Tuning a two-helix minibinder against the toxin RatA

The target is the ribosome association toxin RatA from Archangiaceae, possibly a single domain of it: MLFGLVPSTSSFAGEARYKIDTGARIPASPRQVYEEFTDCTHGREWVDRFVRLNTLTPDAPADQRIYEESFTFMSVRVRTLEVEHGRRWVASIDRCTLPIARQILQEATFEPAAGGGTDFRWRIYYTPSWIVRPFLKGAQRVFEQLFRRSTEQLAAFFHARQRLMRGEGGIPLQ

The starting binder has 63 residues: MNILKAMLSLSPFVLELYKDEEKIIKSSSKSTKINKEFLKDIKEFMKEFFKYKKKVLKKMAKK

Here is the predicted structure of the unmutated complex.
Amino acid sequence: MLFGLVPSTSSFAGEARYKIDTGARIPASPRQVYEEFTDCTHGREWVDRFVRLNTLTPDAPADQRIYEESFTFMSVRVRTLEVEHGRRWVASIDRCTLPIARQILQEATFEPAAGGGTDFRWRIYYTPSWIVRPFLKGAQRVFEQLFRRSTEQLAAFFHARQRLMRGEGGIPLQ
Amino acid sequence: MNILKAMLSLSPFVLELYKDEEKIIKSSSKSTKINKEFLKDIKEFMKEFFKYKKKVLKKMAKK
Repeated sequence: MLFGLVPSTSSFAGEARYKIDTGARIPASPRQVYEEFTDCTHGREWVDRFVRLNTLTPDAPADQRIYEESFTFMSVRVRTLEVEHGRRWVASIDRCTLPIARQILQEATFEPAAGGGTDFRWRIYYTPSWIVRPFLKGAQRVFEQLFRRSTEQLAAFFHARQRLMRGEGGIPLQ
Repeated sequence: MNILKAMLSLSPFVLELYKDEEKIIKSSSKSTKINKEFLKDIKEFMKEFFKYKKKVLKKMAKK
């Protein structure tokens, strides 16, 4: 069911020949964006084709947690490598239900933006499987768009929350 | 052989990706530029994928 990938270390970011790189300015603190990205509590609202995120190691430290993330079209096993809470998250994709890549490392960064909010960047470093080589450019464009749309939807999620908070203006009625 | 099995396992993914994106565009009262670009990219990917699948099938039948 799952295909095993080459497990990554963080050094793969400097070695990979292929990369997807997305980003957005998000109107929320780096900590808030980081927590939504990693907890994925509202993943149905921003992760493109999201089904669920399950923590396989709920008692593990944050920098050792292993997740299974399911989309409508595939599932992946994600192993956390590095965590700087509210700033940086790095993970290896160790298993996938589709034979699309040999190795994948993901990095997300959450930097304070000039004028407030977060400069969010999501980088996916990878080596494609030999199977994908004949249509690699098309495949990369499609996966790049999945990450790009998810990034745009994450920004939209926080824009909507910002509008709600401004509309409340002060003390909530209840 | 391995290549054929891999192409057959990927075919449902490619078709479902297209169908899902069409559904998303139809269920939105407005088509965003990003959604239209994605559908275009999926169509091109699908064309490339099935062109290559046909080539693989033809090669496997070879005679």

The binder's first helix lies against target W130, I131, L98, P99 and F73, then reaches R49. Its second runs from target R149 past V142 and R141 to F135. The site is largely hydrophobic, bordered by arginines. All structures and binding effects here are computed, not measured. Each step mutates the best design so far and is compared with it.

What does D41N do? Binder D41, on the second helix, forms a salt bridge with target R141 and a hydrogen bond to Q145.

Result: The mutation is predicted to be neutral and is not kept. Asparagine still touches R141 and bonds to Q145, so the charge seems dispensable.

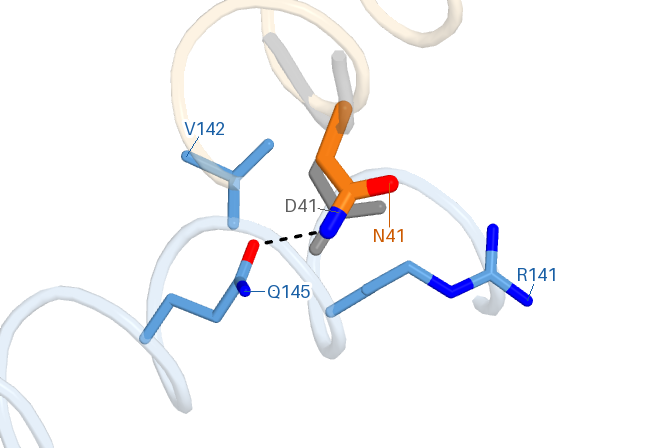
D41N beside target R141, V142 and Q145, with the old side chain gray, the new one orange and target residues blue. Each close-up shows one of several predicted models, with close polar atoms joined by dashes; the text goes by what most predictions agree on, which may be fewer bonds.

How does I3V+L17A+F38Q+F45I fare? Binder I3 rests on target W130 and I131, and L17 on R49. F38 lies against V142, Q145, L146 and R149, while F45 covers F135, G138, A139 and V142.

Result: Predicted affinity is far lower, and no reliable complex emerges. Removing nonpolar bulk from both helices may be too costly, though no single mutation can be blamed.

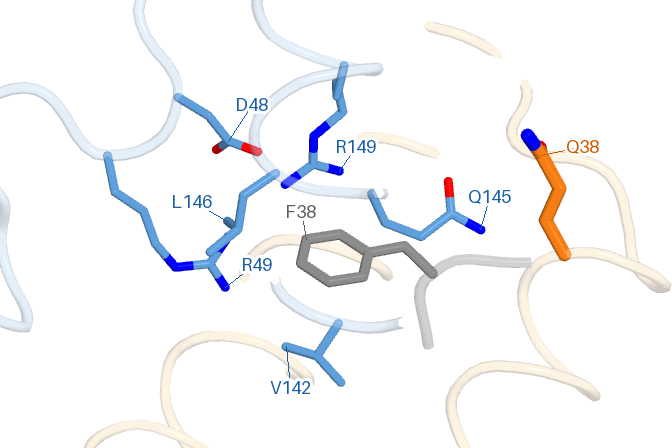
F38Q overlaid on the earlier pose, near target R49, V142, Q145, L146 and R149.

What about D41Q, a longer amide for the aspartate that contacts target R141 and Q145?

Result: It is predicted to weaken binding. Glutamine bonds to Q145 but loses R141. Asparagine is also uncharged and is tolerated, so length is the likelier problem.

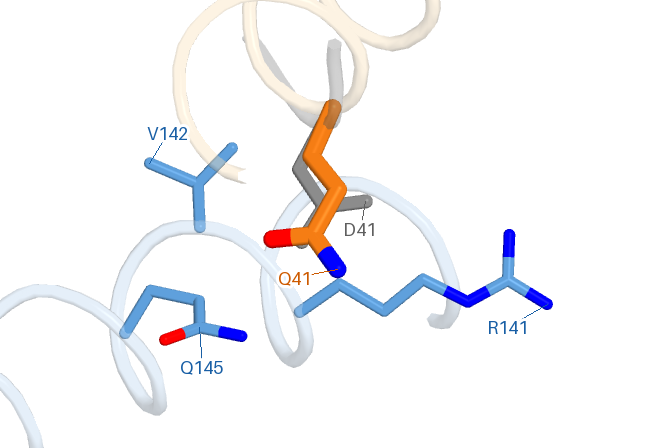
D41Q with target R141, V142 and Q145.

What happens with I24Q+F38W? Binder I24 only grazes target R49 and R149, whereas F38 sits against V142, Q145, L146 and R149.

Result: The pair is predicted to diminish binding sharply, leaving the pose uncertain. Tryptophan may be too large for this spot, but I24Q could also contribute.

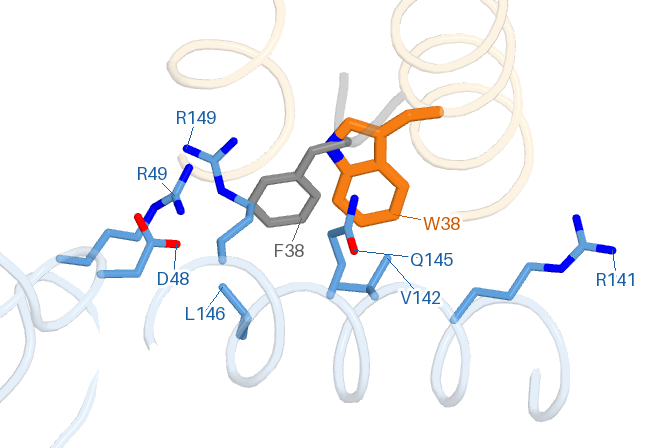
F38W among target R49, V142, Q145, L146 and R149.

How about S9N+F45Y? Binder S9, on the first helix, brushes target L98 and P99. F45 covers the patch around G138 and A139.

Result: This is predicted to be strongly deleterious, with no dependable pose. Tyrosine's hydroxyl may suit that nonpolar patch poorly, although the effect of S9N cannot be separated out.

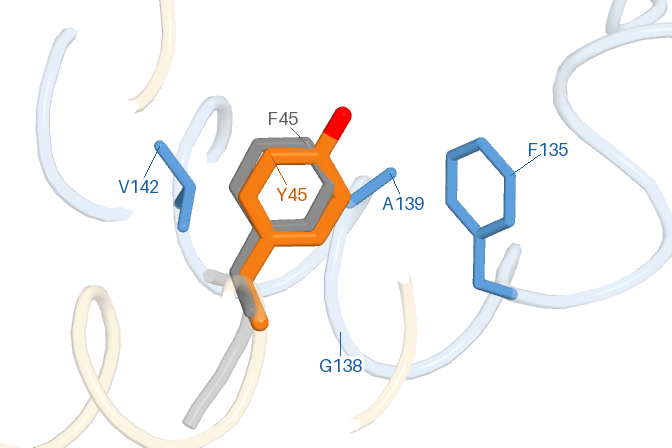
F45Y with target F135, G138, A139 and V142.

What does S9I do to the same serine, at the fringe of target L98 and P99?

Result: It is predicted to boost binding and is carried forward. Isoleucine reaches target F3, probably adding hydrophobic contact that a small polar residue cannot offer.

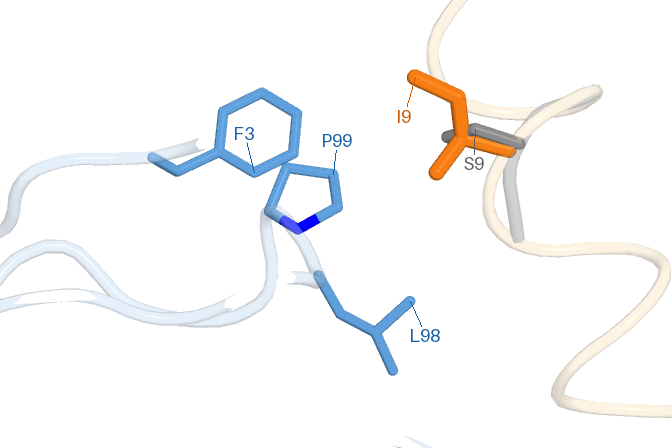
S9I with target F3, L98 and P99.

How does D20E+E21Q fare? Both first-helix acids form salt bridges with target R49, and E21 also pairs with R149.

Result: Predicted affinity is higher, and both mutations stay. E20 keeps its salt bridge, lies against R49 and T72, and hydrogen-bonds to T72. Q21 trades its salt bridges for a hydrogen bond to R49. Elsewhere, binder E48 gains a bond to the target G138 backbone, while L17 loses its packing against R49. Glutamate's longer reach may help, but the credit belongs to the pair.

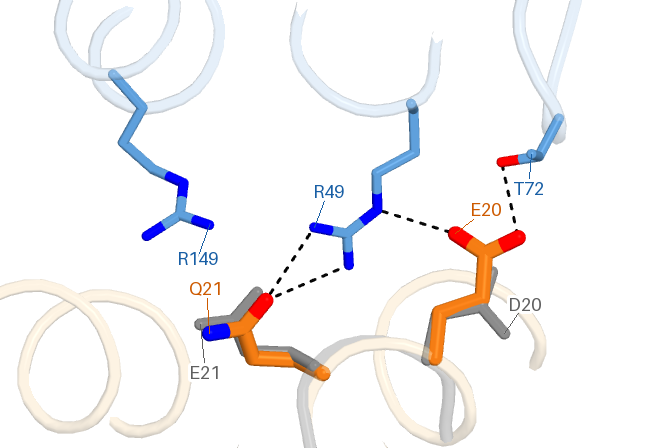
D20E+E21Q with target R49, T72 and R149.

What about L10F+D41N? Binder L10 rests on target L98 and P99, and D41 now touches R141 and bonds to Q145.

Result: The combination is predicted to weaken binding greatly, and its placement is unclear. Since D41N alone was neutral earlier, suspicion falls on the larger ring at position 10, at least in this design.

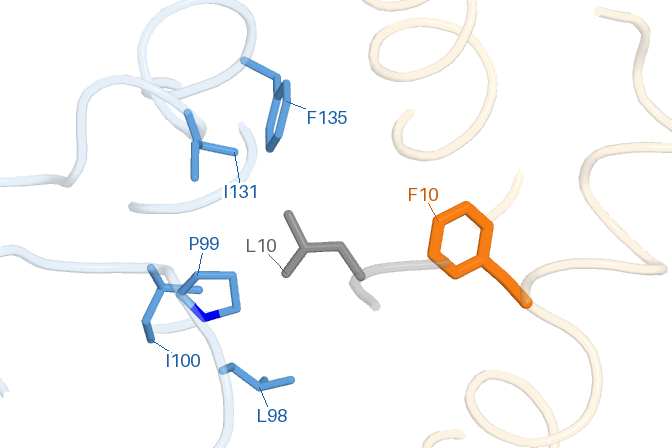
L10F overlaid on the earlier pose, near target L98, P99, I100, I131 and F135.

What comes of A6L+P12D+S29G+F45L? Binder A6 touches target I131, and F45 covers F135, G138, A139 and V142. Neither P12, in the first helix, nor S29, in the loop, makes a lasting target contact.

Result: The set is predicted to be beneficial and becomes the best design so far. L6 meets target F3 and P99, and L45 retains the phenylalanine's partners. Binder M7 shifts from F135 to I131, and L10 from L98 to I131. D12 and G29 still make no lasting contact, though removing a helical proline could steady the fold. Which mutation matters most is unresolved.

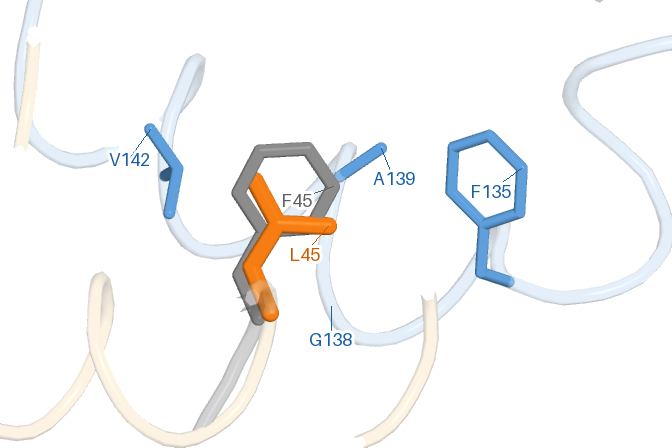
F45L with target F135, G138, A139 and V142.

How does L10I+D41N+L45Y+Y52V fare? Binder L10 now touches target P99 and I131, D41 meets R141 and Q145, L45 covers the G138 patch, and Y52 rests on P134 and F135.

Result: Predicted affinity is much lower. All four positions keep their partners, I10 adds F135 and N41 bonds to R141, while binder E20 loses its packing on T72. These contacts do not explain so large a drop, although tyrosine at 45 again appears in a poor variant.

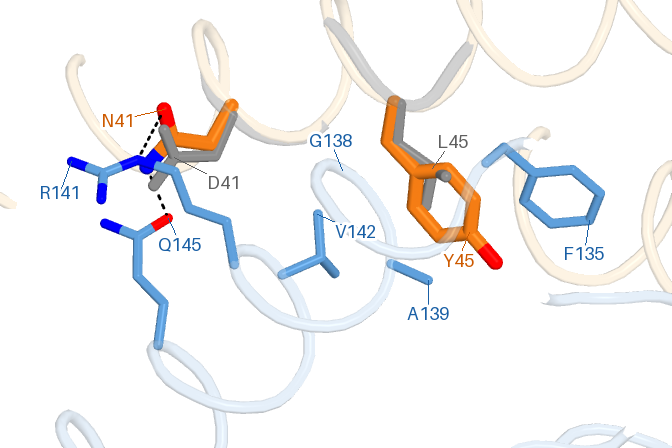
L45Y+D41N with target F135, G138, A139, R141, V142 and Q145.

What does D41N alone do in the current design, where the aspartate touches target R141 and bonds to Q145?

Result: Predicted binding is essentially unchanged, so D41 stays. Asparagine preserves both interactions, which suggests it is not behind the previous step's drop.

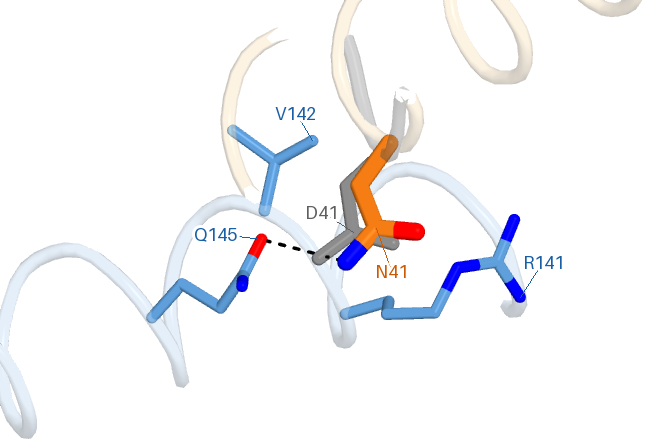
D41N with target R141, V142 and Q145.

What happens with F38Y+D41M+L45A+F49N? These residues line the second helix: F38 by target V142 and L146, D41 by R141 and Q145, L45 by G138 and A139, and F49 on F135.

Result: Together they are predicted to diminish binding severely, and no convincing pose remains. Alanine and asparagine probably strip away hydrophobic cover, but the individual effects are unknown.

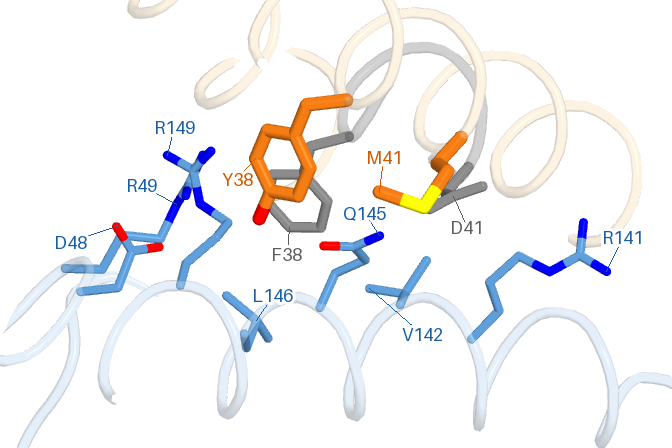
F38Y+D41M overlaid on the earlier pose, near target R141, V142, Q145, L146 and R149.

How about M7L+D41N? Binder M7 leans on target I131, and D41 on R141 and Q145.

Result: The pair is predicted to be neutral and is not adopted. Leucine still meets I131 and N41 keeps its partners, so either nonpolar side chain seems adequate at position 7.

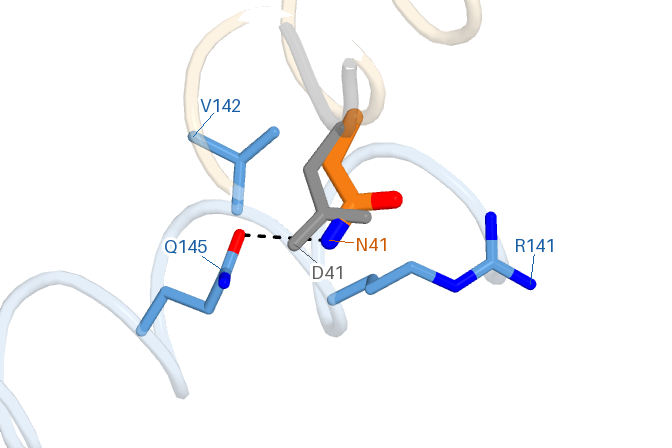
D41N next to target R141, V142 and Q145.

What does I9E+L10F+I34L+L45I do? Binder I9 contacts target F3, L10 contacts P99 and I131, I34 skims R149 and E152, and L45 covers the G138 patch.

Result: It is predicted to be highly deleterious, with no trustworthy pose. A charge beside F3 and a beta-branched residue at helical position 45 are plausible causes, neither tested alone.

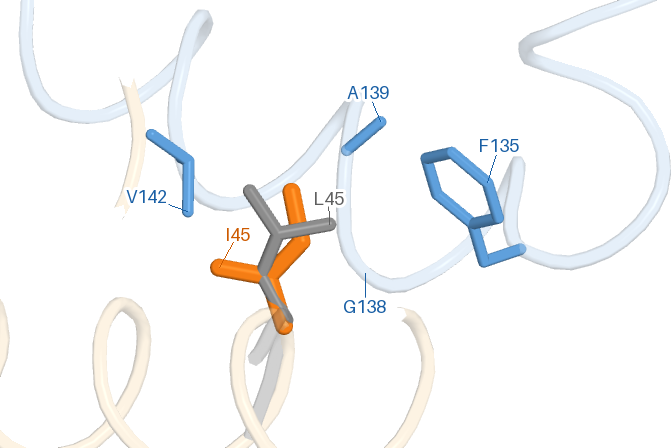
L45I with target F135, G138, A139 and V142.

How does L10F+S11Q+N35D+D41N fare? Binder L10 touches target P99 and I131, S11 has no persistent partner, N35 hydrogen-bonds to R149, and D41 meets R141 and Q145.

Result: Predicted affinity is about the same, and nothing is kept. F10 moves to I100 and F135, D35 forms a salt bridge with R149, Q11 stays free and N41 holds its partners. Binder E20 loses its packing on T72, and L45 loses F135. Phenylalanine can therefore fit at position 10, apparently depending on the surrounding sequence.

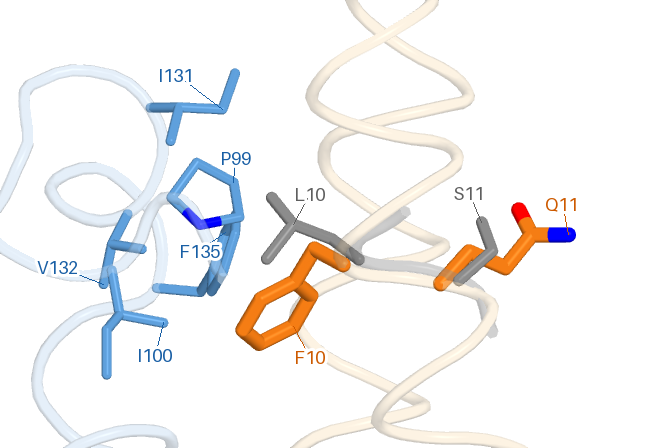
L10F+S11Q with target P99, I100, I131, V132 and F135.

What about L10T+N35E+D41Y+I42L? Binder L10 sits on target P99 and I131, N35 bonds to R149, D41 contacts R141 and Q145, and I42 lightly touches V142.

Result: These are predicted to weaken binding substantially, and the pose becomes unreliable. Threonine offers less nonpolar surface and tyrosine may crowd R141, though neither effect is isolated.

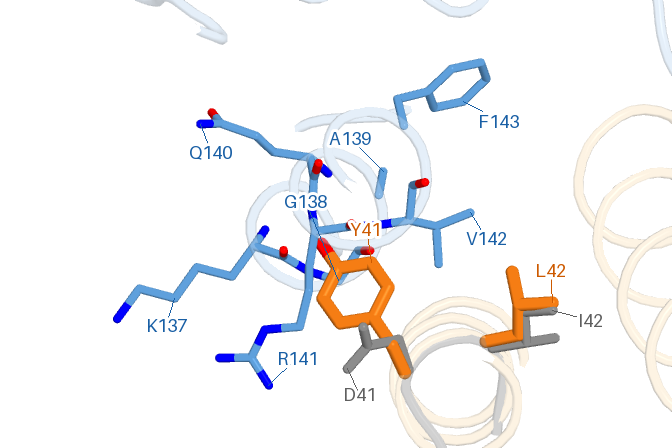
D41Y+I42L overlaid on the earlier pose, near target G138, R141 and V142.

The best design overall carries A6L+S9I+P12D+D20E+E21Q+S29G+F45L. Its predicted affinity is far higher than at the start, and its interface is modelled with confidence.

The final sequence is: MNILKLMLILSDFVLELYKEQEKIIKSSGKSTKINKEFLKDIKELMKEFFKYKKKVLKKMAKK

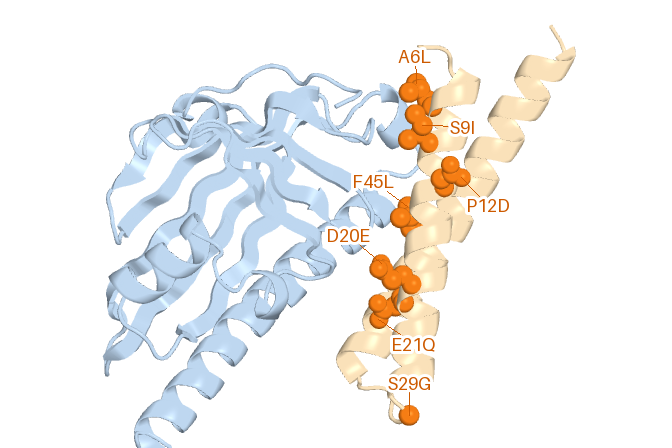
The final complex, with the target pale blue, the binder pale orange and side chains that differ from the start as orange spheres.

The predictions favor a hydrophobic face on each binder helix. On the first, I3, L6, M7, I9 and L10 cover target F3, P99, W130 and I131, while F13 meets F73, L98 and F143. Isoleucine at 9 is the one gain traced to a single mutation. On the second, F38 sits against target V142 and L146, leucine or phenylalanine at 45 covers G138 and A139, and F49 and Y52 rest on F135.

At the polar border, the predictions favor binder E20 and Q21 together for target R49, and a short aspartate or asparagine at 41 for R141 and Q145. Binder N35 bonds to target R149, E44 pairs with R141, and E48 bonds to the G138 backbone.

They disfavor glutamine at 41. Every variant that replaces F38, puts a polar residue in place of the one at 9, or places tyrosine, isoleucine or alanine at 45 is also predicted to bind far worse. Those mutations always come with others, so they are cautions rather than firm rules.